# Mutating a nanobody against the molybdopterin synthase catalytic subunit

How should a binder cover a surface where aromatic rings and methionine lie beside lysine and arginine? It must bury the oily groups while leaving the charged tips either water or a partner. That is the problem at this site on the catalytic subunit of molybdopterin synthase from Alphaproteobacteria.

Target sequence: MGVRVQTDPFNAGAELKTFSSVQTNAGAVVTFTGIVRDLPDNPLAFMEIEHYPGMTEKALEKICDTAIERWKLADALVIHRYGKLTAGEDIMMVATASKHRKDAFEAAEFLMDYLKSRAPFWKKEHAKDGADWVAQRSEDEDALNRW

Starting nanobody: QVQLVESGGGLVQAGGSLRLSCAASGRTLNDYSIGWFRQAQGKEREFVATIMWLVGVPYYTNSVKGRFTISRDDATNTVYLQMNSLKPEDTAIYYCAAIRSWDRPESELAKAVDYWGQGTQVTVSS

Folding the sequences together gives this model.
């Protein structure tokens, strides 16, 4: 199980290859990568992501531990950036490994839903017209109901 | 519905200690972080400390780090704020708060509070 909260970019493909290559009792690996979206009608200069140091890392660790326990995962990985990011940069990734594909898919979706709703990150989008905080959406909270 | 009841406030001399309690009850309580805000006369409520419900990890505003300790008793659903080395500027009404969303900076956290307690006065004399 790995949790990293970092300013430095990461290579999602390389991380996935490393993660997959160390699995000795897994038949399935699932991954998701979140990317900074470009907004053509209000171009984004950069996105600023911040967190609550210490608390954020521990929250992610708990969310990962919960997924591993509930779906009996062989392994899980979460990498999340903070700081300044520009359009097209990878924000974060998750990876899950399990014996069978159903558990890997469900656990990855669980991780994403909880990261979006419960992980202590906040972000501000800096565009040509100004900057504003990106608030949590009601859809993100509703997604947790299925778990 | 979450209900929060504070106790333990009072008058204390500078350098002294107080322990605040927040008894929490209600449905979906485990969805929340329980924490403390304070409001000095004529000022806005400001964040003090919190403890995340799932992980038991505390987080403190800078001005109280090293002096205040937050803890939780899971058997009684009570959150404690141990306040040591108190200063006159710690004088305020202290509010227990239930927070679910951590999607904003510390200075904006009061806007994310779903439930407030009634408040308990802490007065630190010089």
């Amino acid at each position: 199980m790995g949790v990293r909260v970092q300013t430095d970019p990461f290579n999602a493909g390389a991380e996935l290859k490393t993660f997959s290559s160390v699995q000795t009792n897994a038949g399935a690996v699932v991954t998701f990568t979140g990317i900074v979206r470009d907004l053509p009608d209000n171009p984004l200069a950069f996105m600023e992501i911040e967190h609550y140091p210490g608390m954020t890392e521990k929250a992610l660790e708990k969310i990962c531990d919960t997924a591993i326990e509930r779906w009996k995962l062989a392994d899980a990985l979460v990498i999340h950036r903070y700081g300044k990011l520009t359009a097209g940069e990878d924000i974060m990734m998750v990876a899950t490994a399990s014996k069978h594909r159903k558990d890997a898919f469900e656990a990855a979706e669980f991780l994403m839903d909880y990261l979006k709703s419960r992980a202590p990150f906040w972000k501000k989008e800096h565009a040509k017209d100004g900057a504003d905080w990106v608030a949590q959406r009601s859809e993100d909270e509703d997604a947790l109901n299925r778990w | 519905q979450v209900q929060l009841v504070e106790s333990g406030g009072g008058l204390v001399q500078a350098g002294g200690s107080l322990r605040l309690s927040c008894a929490a009850s209600g449905r979906t309580l485990n969805d929340y972080s329980i924490g403390w805000f304070r409001q000095a006369q004529g000022k806005e409520r400001e964040f003090v400390a919190t403890i995340m419900w799932l992980v038991g990890v505390p987080y403190y505003t800078n001005s109280v780090k090293g002096r205040f300790t937050i803890s939780r008793d899971d058997a009684t659903n009570t959150v404690y704020l141990q306040m040591n080395s108190l200063k006159p500027e710690d004088t305020a009404i202290y509010y227990c708060a239930a927070i679910r969303s951590w999607d904003r900076p510390e200075s904006e956290l009061a806007k994310a509070v779903d439930y407030w307690g009634q408040g308990t006065q802490v007065t630190v004399s010089s």

The structures are generated by a model, and the effects on binding are predicted from them, not measured. The nanobody meets the target mainly through its CDR2 and CDR3 loops. Each mutant is made from, and compared with, the best design so far, called the incumbent.

## Asp31Asn + Pro105Ile

Asp31 in CDR1 grazes target Arg118, while Pro105 in CDR3 rests against target Trp122 and Trp133. The modelled interface deteriorates, and the starting design remains the incumbent. Asn31 is just as peripheral, and Ile105 keeps only Trp122. Losing Trp133 may matter, though the pair does not isolate either mutation.

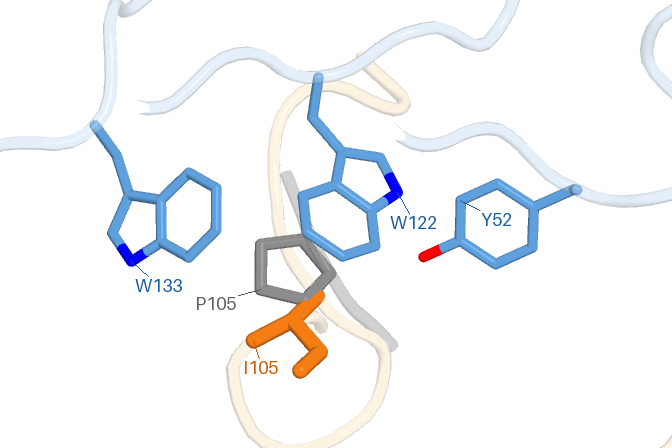
Pro105Ile beside target Tyr52, Trp122 and Trp133, with the old side chain gray, the new one orange and target residues blue. These views use one predicted model apiece and draw its polar contacts as dashes; the discussion ignores those that don't recur across predictions.

## Met52Phe

Binder Met52, in CDR2, touches target Met55, Ala59 and Pro120. With phenylalanine there, the modelled interface is essentially unchanged, so the incumbent stays. The ring keeps Met55 and Ala59 but misses Pro120, and binder Leu54 leaves target Lys62. Either hydrophobic side chain appears acceptable on this nonpolar patch.

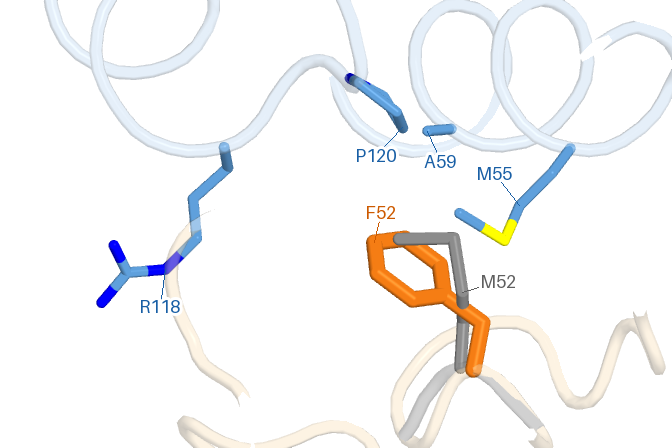
Met52Phe among target Met55, Ala59, Arg118 and Pro120.

## Arg104Glu + Leu109Phe

Both CDR3 residues meet target Tyr52, Arg104 through a backbone hydrogen bond and Leu109 through packing. The modelled interface deteriorates sharply, and the pair is dropped. The mutant cannot be placed reliably on the target, so contacts cannot tell us whether charge reversal or added bulk is responsible.

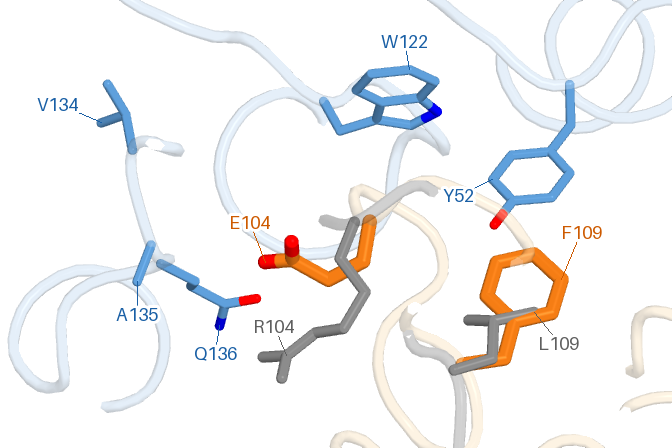
Arg104Glu + Leu109Phe, overlaid on the incumbent's pose, near target Tyr52, Trp122 and Gln136.

## Trp102Tyr + Pro105Leu

In CDR3, Trp102 covers target Tyr52, Met55 and Pro120, and Pro105 lies against target Trp122 and Trp133. Replacing both causes a large deterioration in the modelled interface, and neither change is kept. No dependable binding pose emerges, leaving the cause open.

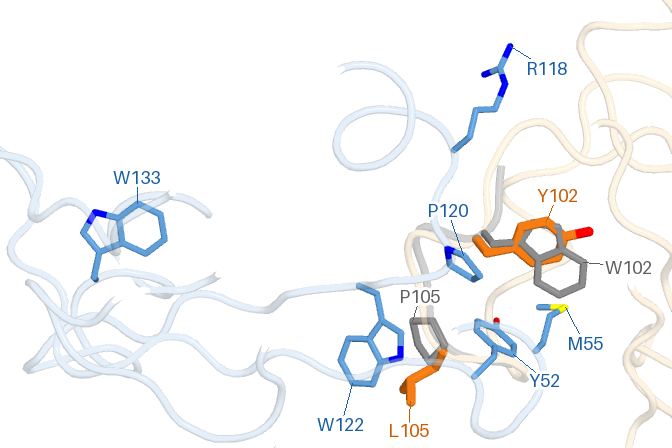
Trp102Tyr + Pro105Leu with target Tyr52, Met55, Pro120, Trp122 and Trp133.

## Pro105Leu

Here only the proline facing the target's tryptophans changes. The modelled interface deteriorates, so proline stays. Like isoleucine, leucine holds target Trp122 and loses Trp133; binder Leu54 also parts from target Lys62. Proline's compact ring restricts the backbone and probably helps shape the loop. The larger loss in the previous mutant suggests that Trp102Tyr adds a cost there.

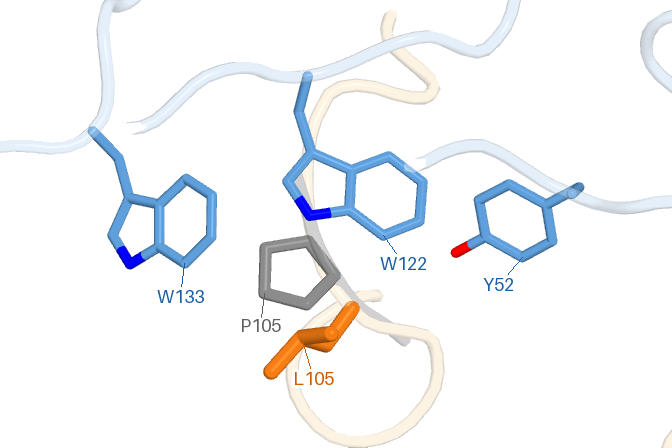
Pro105Leu next to target Tyr52, Trp122 and Trp133.

## Val55Asn + Tyr59Arg

In CDR2, Val55 leans on target Lys62, and Tyr59 on target Tyr52 and Met55. The modelled interface deteriorates greatly, and the incumbent stands. Arg59 retains the tyrosine's partners, but Asn55 merely brushes target Lys58, and binder Ser101 and Asp103 lose their hydrogen bonds to target Gln136. More polar side chains may pack poorly here and shift the whole binder.

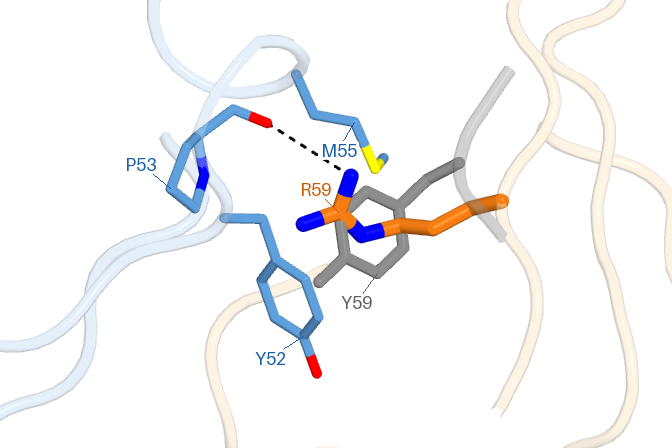
Tyr59Arg beside target Tyr52, Pro53 and Met55.

## Val57Phe + Asp103Leu

Val57 in CDR2 touches target Lys58. Asp103 in CDR3 lies against target Gln136 and hydrogen-bonds to its backbone. The modelled interface improves, making this mutant the incumbent.

Phe57 spreads across target Gly54, Met55 and Lys58; glycine, lacking a side chain, can leave room for a flat ring. Leu103 gives up the hydrogen bond but touches target Ser117 as well as Gln136. Broader packing and avoiding the cost of burying a charge could both contribute, although their shares are unknown.

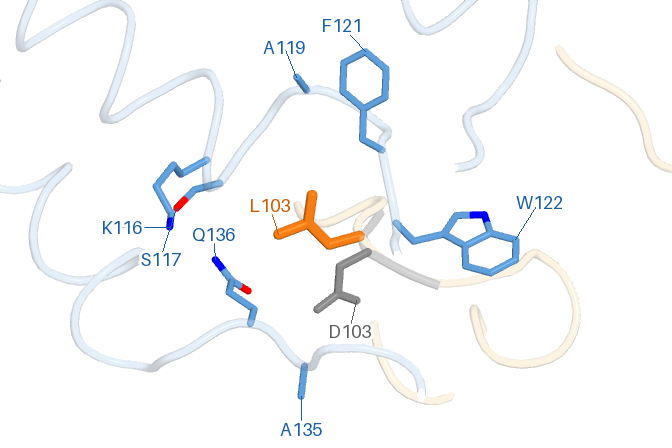
Asp103Leu amid target residues including Ser117, Ala119 and Gln136.

## Pro105Phe

In the new incumbent, binder Pro105 contacts target Trp122. Phenylalanine makes the modelled interface deteriorate severely and is discarded. There is no trustworthy pose to inspect, but the result fits the idea that this position needs proline's shape more than extra hydrophobic surface.

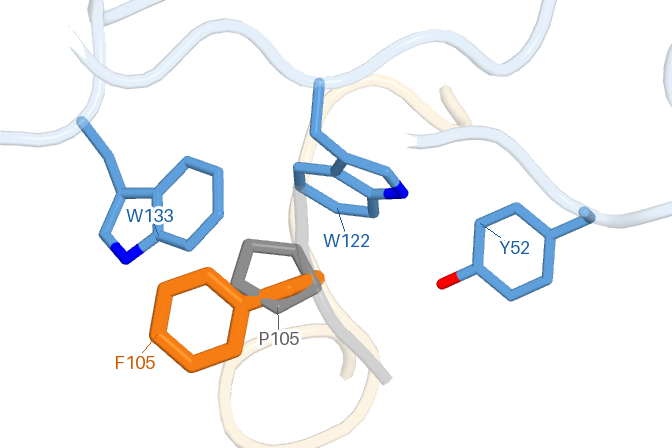
Pro105Phe with target Tyr52, Trp122 and Trp133.

## Tyr59Gln

Binder Tyr59, lying against target Tyr52 and Met55, trades its ring for a flexible amide. A steep deterioration of the modelled interface follows, and tyrosine is retained. The mutant's placement is uncertain, but this single change suggests that the ring supplies important packing.

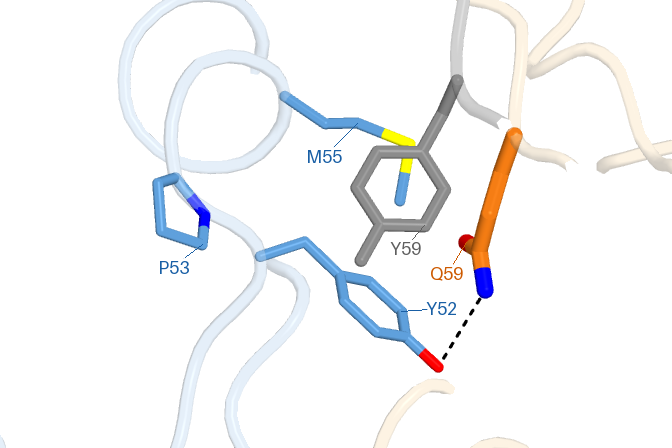
Tyr59Gln near target Tyr52, Pro53 and Met55.

## Tyr59Asp + Trp102Val

Binder Tyr59 and Trp102 share target Tyr52 and Met55, with Trp102 also reaching Pro120. The modelled interface deteriorates heavily, leaving the incumbent in place. No convincing pose is found. Shortening both side chains may uncover their shared patch, though the loss of Tyr59 could suffice.

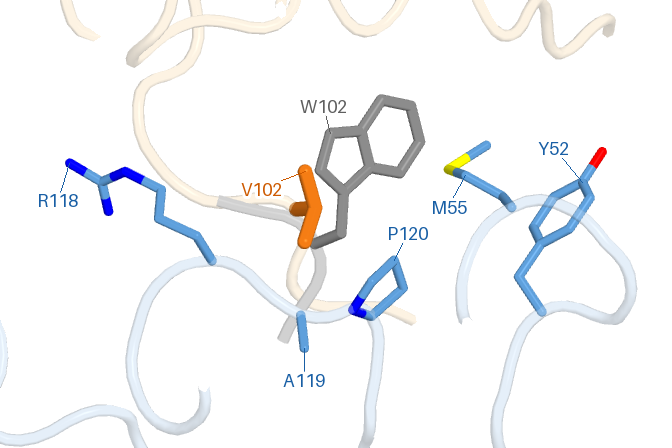
Trp102Val facing target Tyr52, Met55 and Pro120.

## Arg104Tyr + Leu109Tyr

Binder Arg104 now touches target Trp133 besides making its backbone bond to target Tyr52, against which binder Leu109 sits. With tyrosine at both positions, the modelled interface deteriorates badly, and the pair is set aside.

Tyr104 keeps the backbone bond, exchanges Trp133 for target Ala135 and hydrogen-bonds to the target's Gln136 backbone. Tyr109 adds a hydrogen bond to target Tyr52. Elsewhere, some contacts form while others break, including those of binder Phe57 with target Gly54 and binder Leu103 with target Ser117. The added hydrogen bonds apparently cannot offset the disturbed fit.

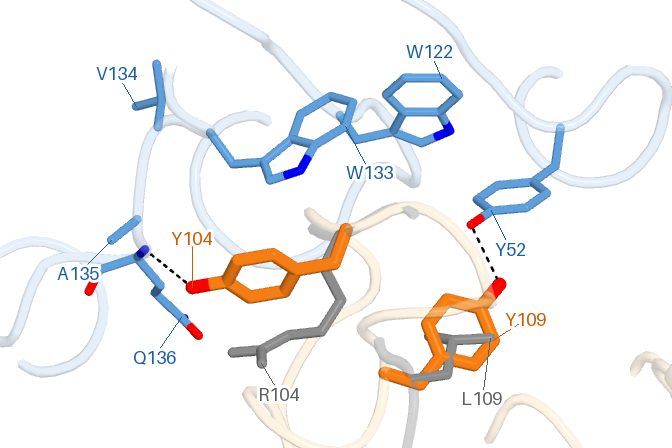
Arg104Tyr + Leu109Tyr among target Tyr52, Trp133, Ala135 and Gln136.

## Trp102Met

Binder Trp102 spans target Tyr52, Met55 and Pro120. When methionine replaces it, the modelled interface improves, and the mutation joins the incumbent. Met102 keeps Tyr52 and Met55 but releases Pro120, while binder Val55 gains target Lys58. A slimmer, flexible hydrophobic chain may let the neighbouring loop settle more comfortably.

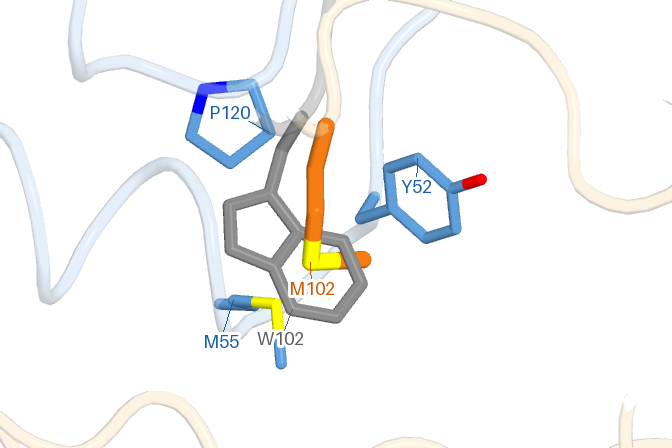
Trp102Met against target Tyr52, Met55 and Pro120.

## Met52Phe + Leu54Phe

In CDR2, Met52 contacts target Met55, Ala59 and Pro120, while Leu54 reaches only target Lys62. The modelled interface improves greatly, and both mutations are carried forward.

Phe52 touches target Met55 and Pro120. Phe54 fits against target Ala59, Lys62, Ile63 and Arg118, and its backbone hydrogen-bonds to Lys62. Binder Trp53, Val55 and Leu103 gain target Arg118, Ala59 and Ala119, respectively. Binder Arg100 loses its salt bridge to target Glu141 but also moves clear of the like-charged Arg118.

Wider packing on the helices and less repulsion plausibly explain the gain. Met52Phe alone is neutral in the starting design, which points toward Phe54, but the rings may depend on each other or on the intervening mutations.

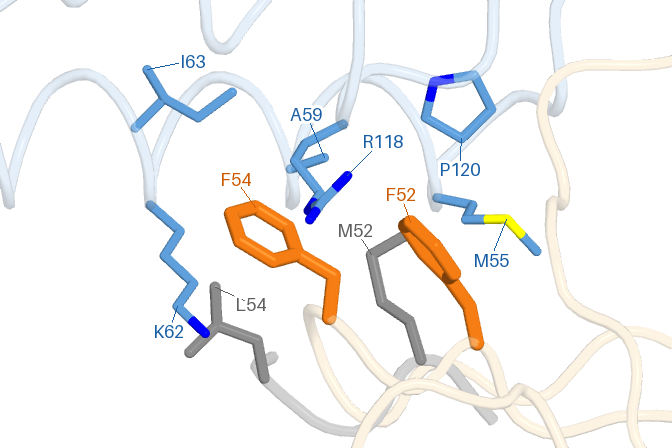
Met52Phe + Leu54Phe with target Met55, Ala59, Lys62, Ile63, Arg118 and Pro120.

## Phe52Trp + Phe57Trp

Binder Phe52 rests on target Met55 and Pro120, and binder Phe57 on target Gly54, Met55 and Lys58. Enlarging both makes the modelled interface deteriorate sharply, so the phenylalanines stay. Both tryptophans keep those partners, and Trp52 adds target Ala59 and Arg118. The contacts do not explain the loss, though crowding is possible.

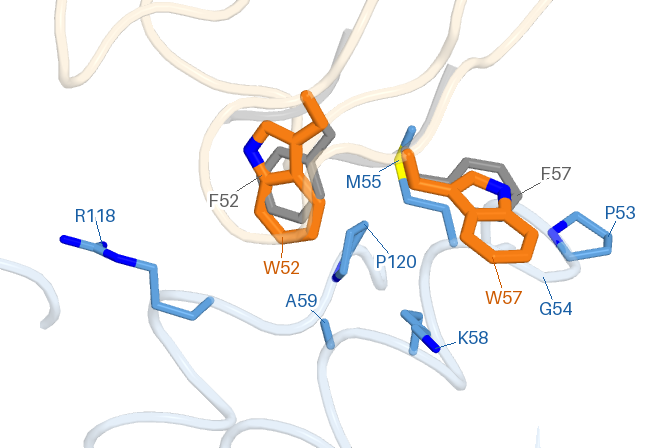
Phe52Trp + Phe57Trp beside target Gly54, Met55, Lys58, Ala59, Arg118 and Pro120.

## Tyr59Glu

Binder Tyr59 still lies against target Tyr52 and Met55. With glutamate, the modelled interface deteriorates severely, and the incumbent is retained. Glu59 touches and hydrogen-bonds to Tyr52 but loses Met55. Binder Met102 slips from both toward target Ala119, and binder Asp31 approaches the like-charged target Glu141. A polar contact seems a poor substitute for the ring.

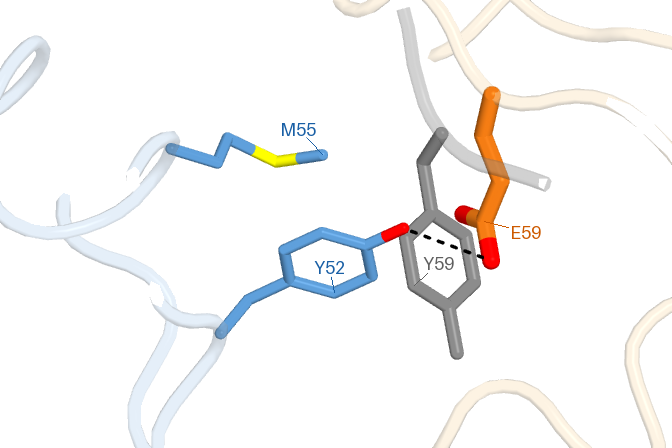
Tyr59Glu next to target Tyr52 and Met55.

## The resulting design

The best design carries Met52Phe + Leu54Phe + Val57Phe + Trp102Met + Asp103Leu. Its modelled interface is greatly improved over the start and is predicted with confidence.

Final sequence: QVQLVESGGGLVQAGGSLRLSCAASGRTLNDYSIGWFRQAQGKEREFVATIFWFVGFPYYTNSVKGRFTISRDDATNTVYLQMNSLKPEDTAIYYCAAIRSMLRPESELAKAVDYWGQGTQVTVSS

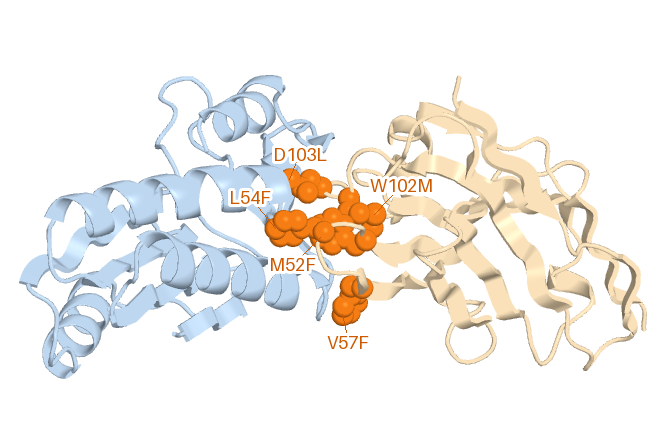
The final complex, with the target pale blue, the binder pale orange and the mutated side chains as orange spheres.

## What this target wants

The predictions favor an aromatic CDR2, with phenylalanine at binder positions 52, 54 and 57 covering the target from Gly54 to Ile63 and reaching Arg118 and Pro120. Against target Tyr52 and Met55, they favor tyrosine at binder position 59 and flexible methionine at 102. Elsewhere in CDR3, the favored design has hydrophobic Leu103 and keeps Pro105 against the target's tryptophans. Hydrogen bonds run from binder Ser101 to target Gln136, and from the backbones of binder Arg104 and Glu106 to target Tyr52.

The predictions disfavor charged or amide side chains at binder position 59 and larger hydrophobic ones at 105. They also disfavor paired tryptophans at 52 and 57, and both paired replacements tried at 104 and 109. Overall, they reward well-fitted hydrophobic packing more than sheer size or extra hydrogen bonds.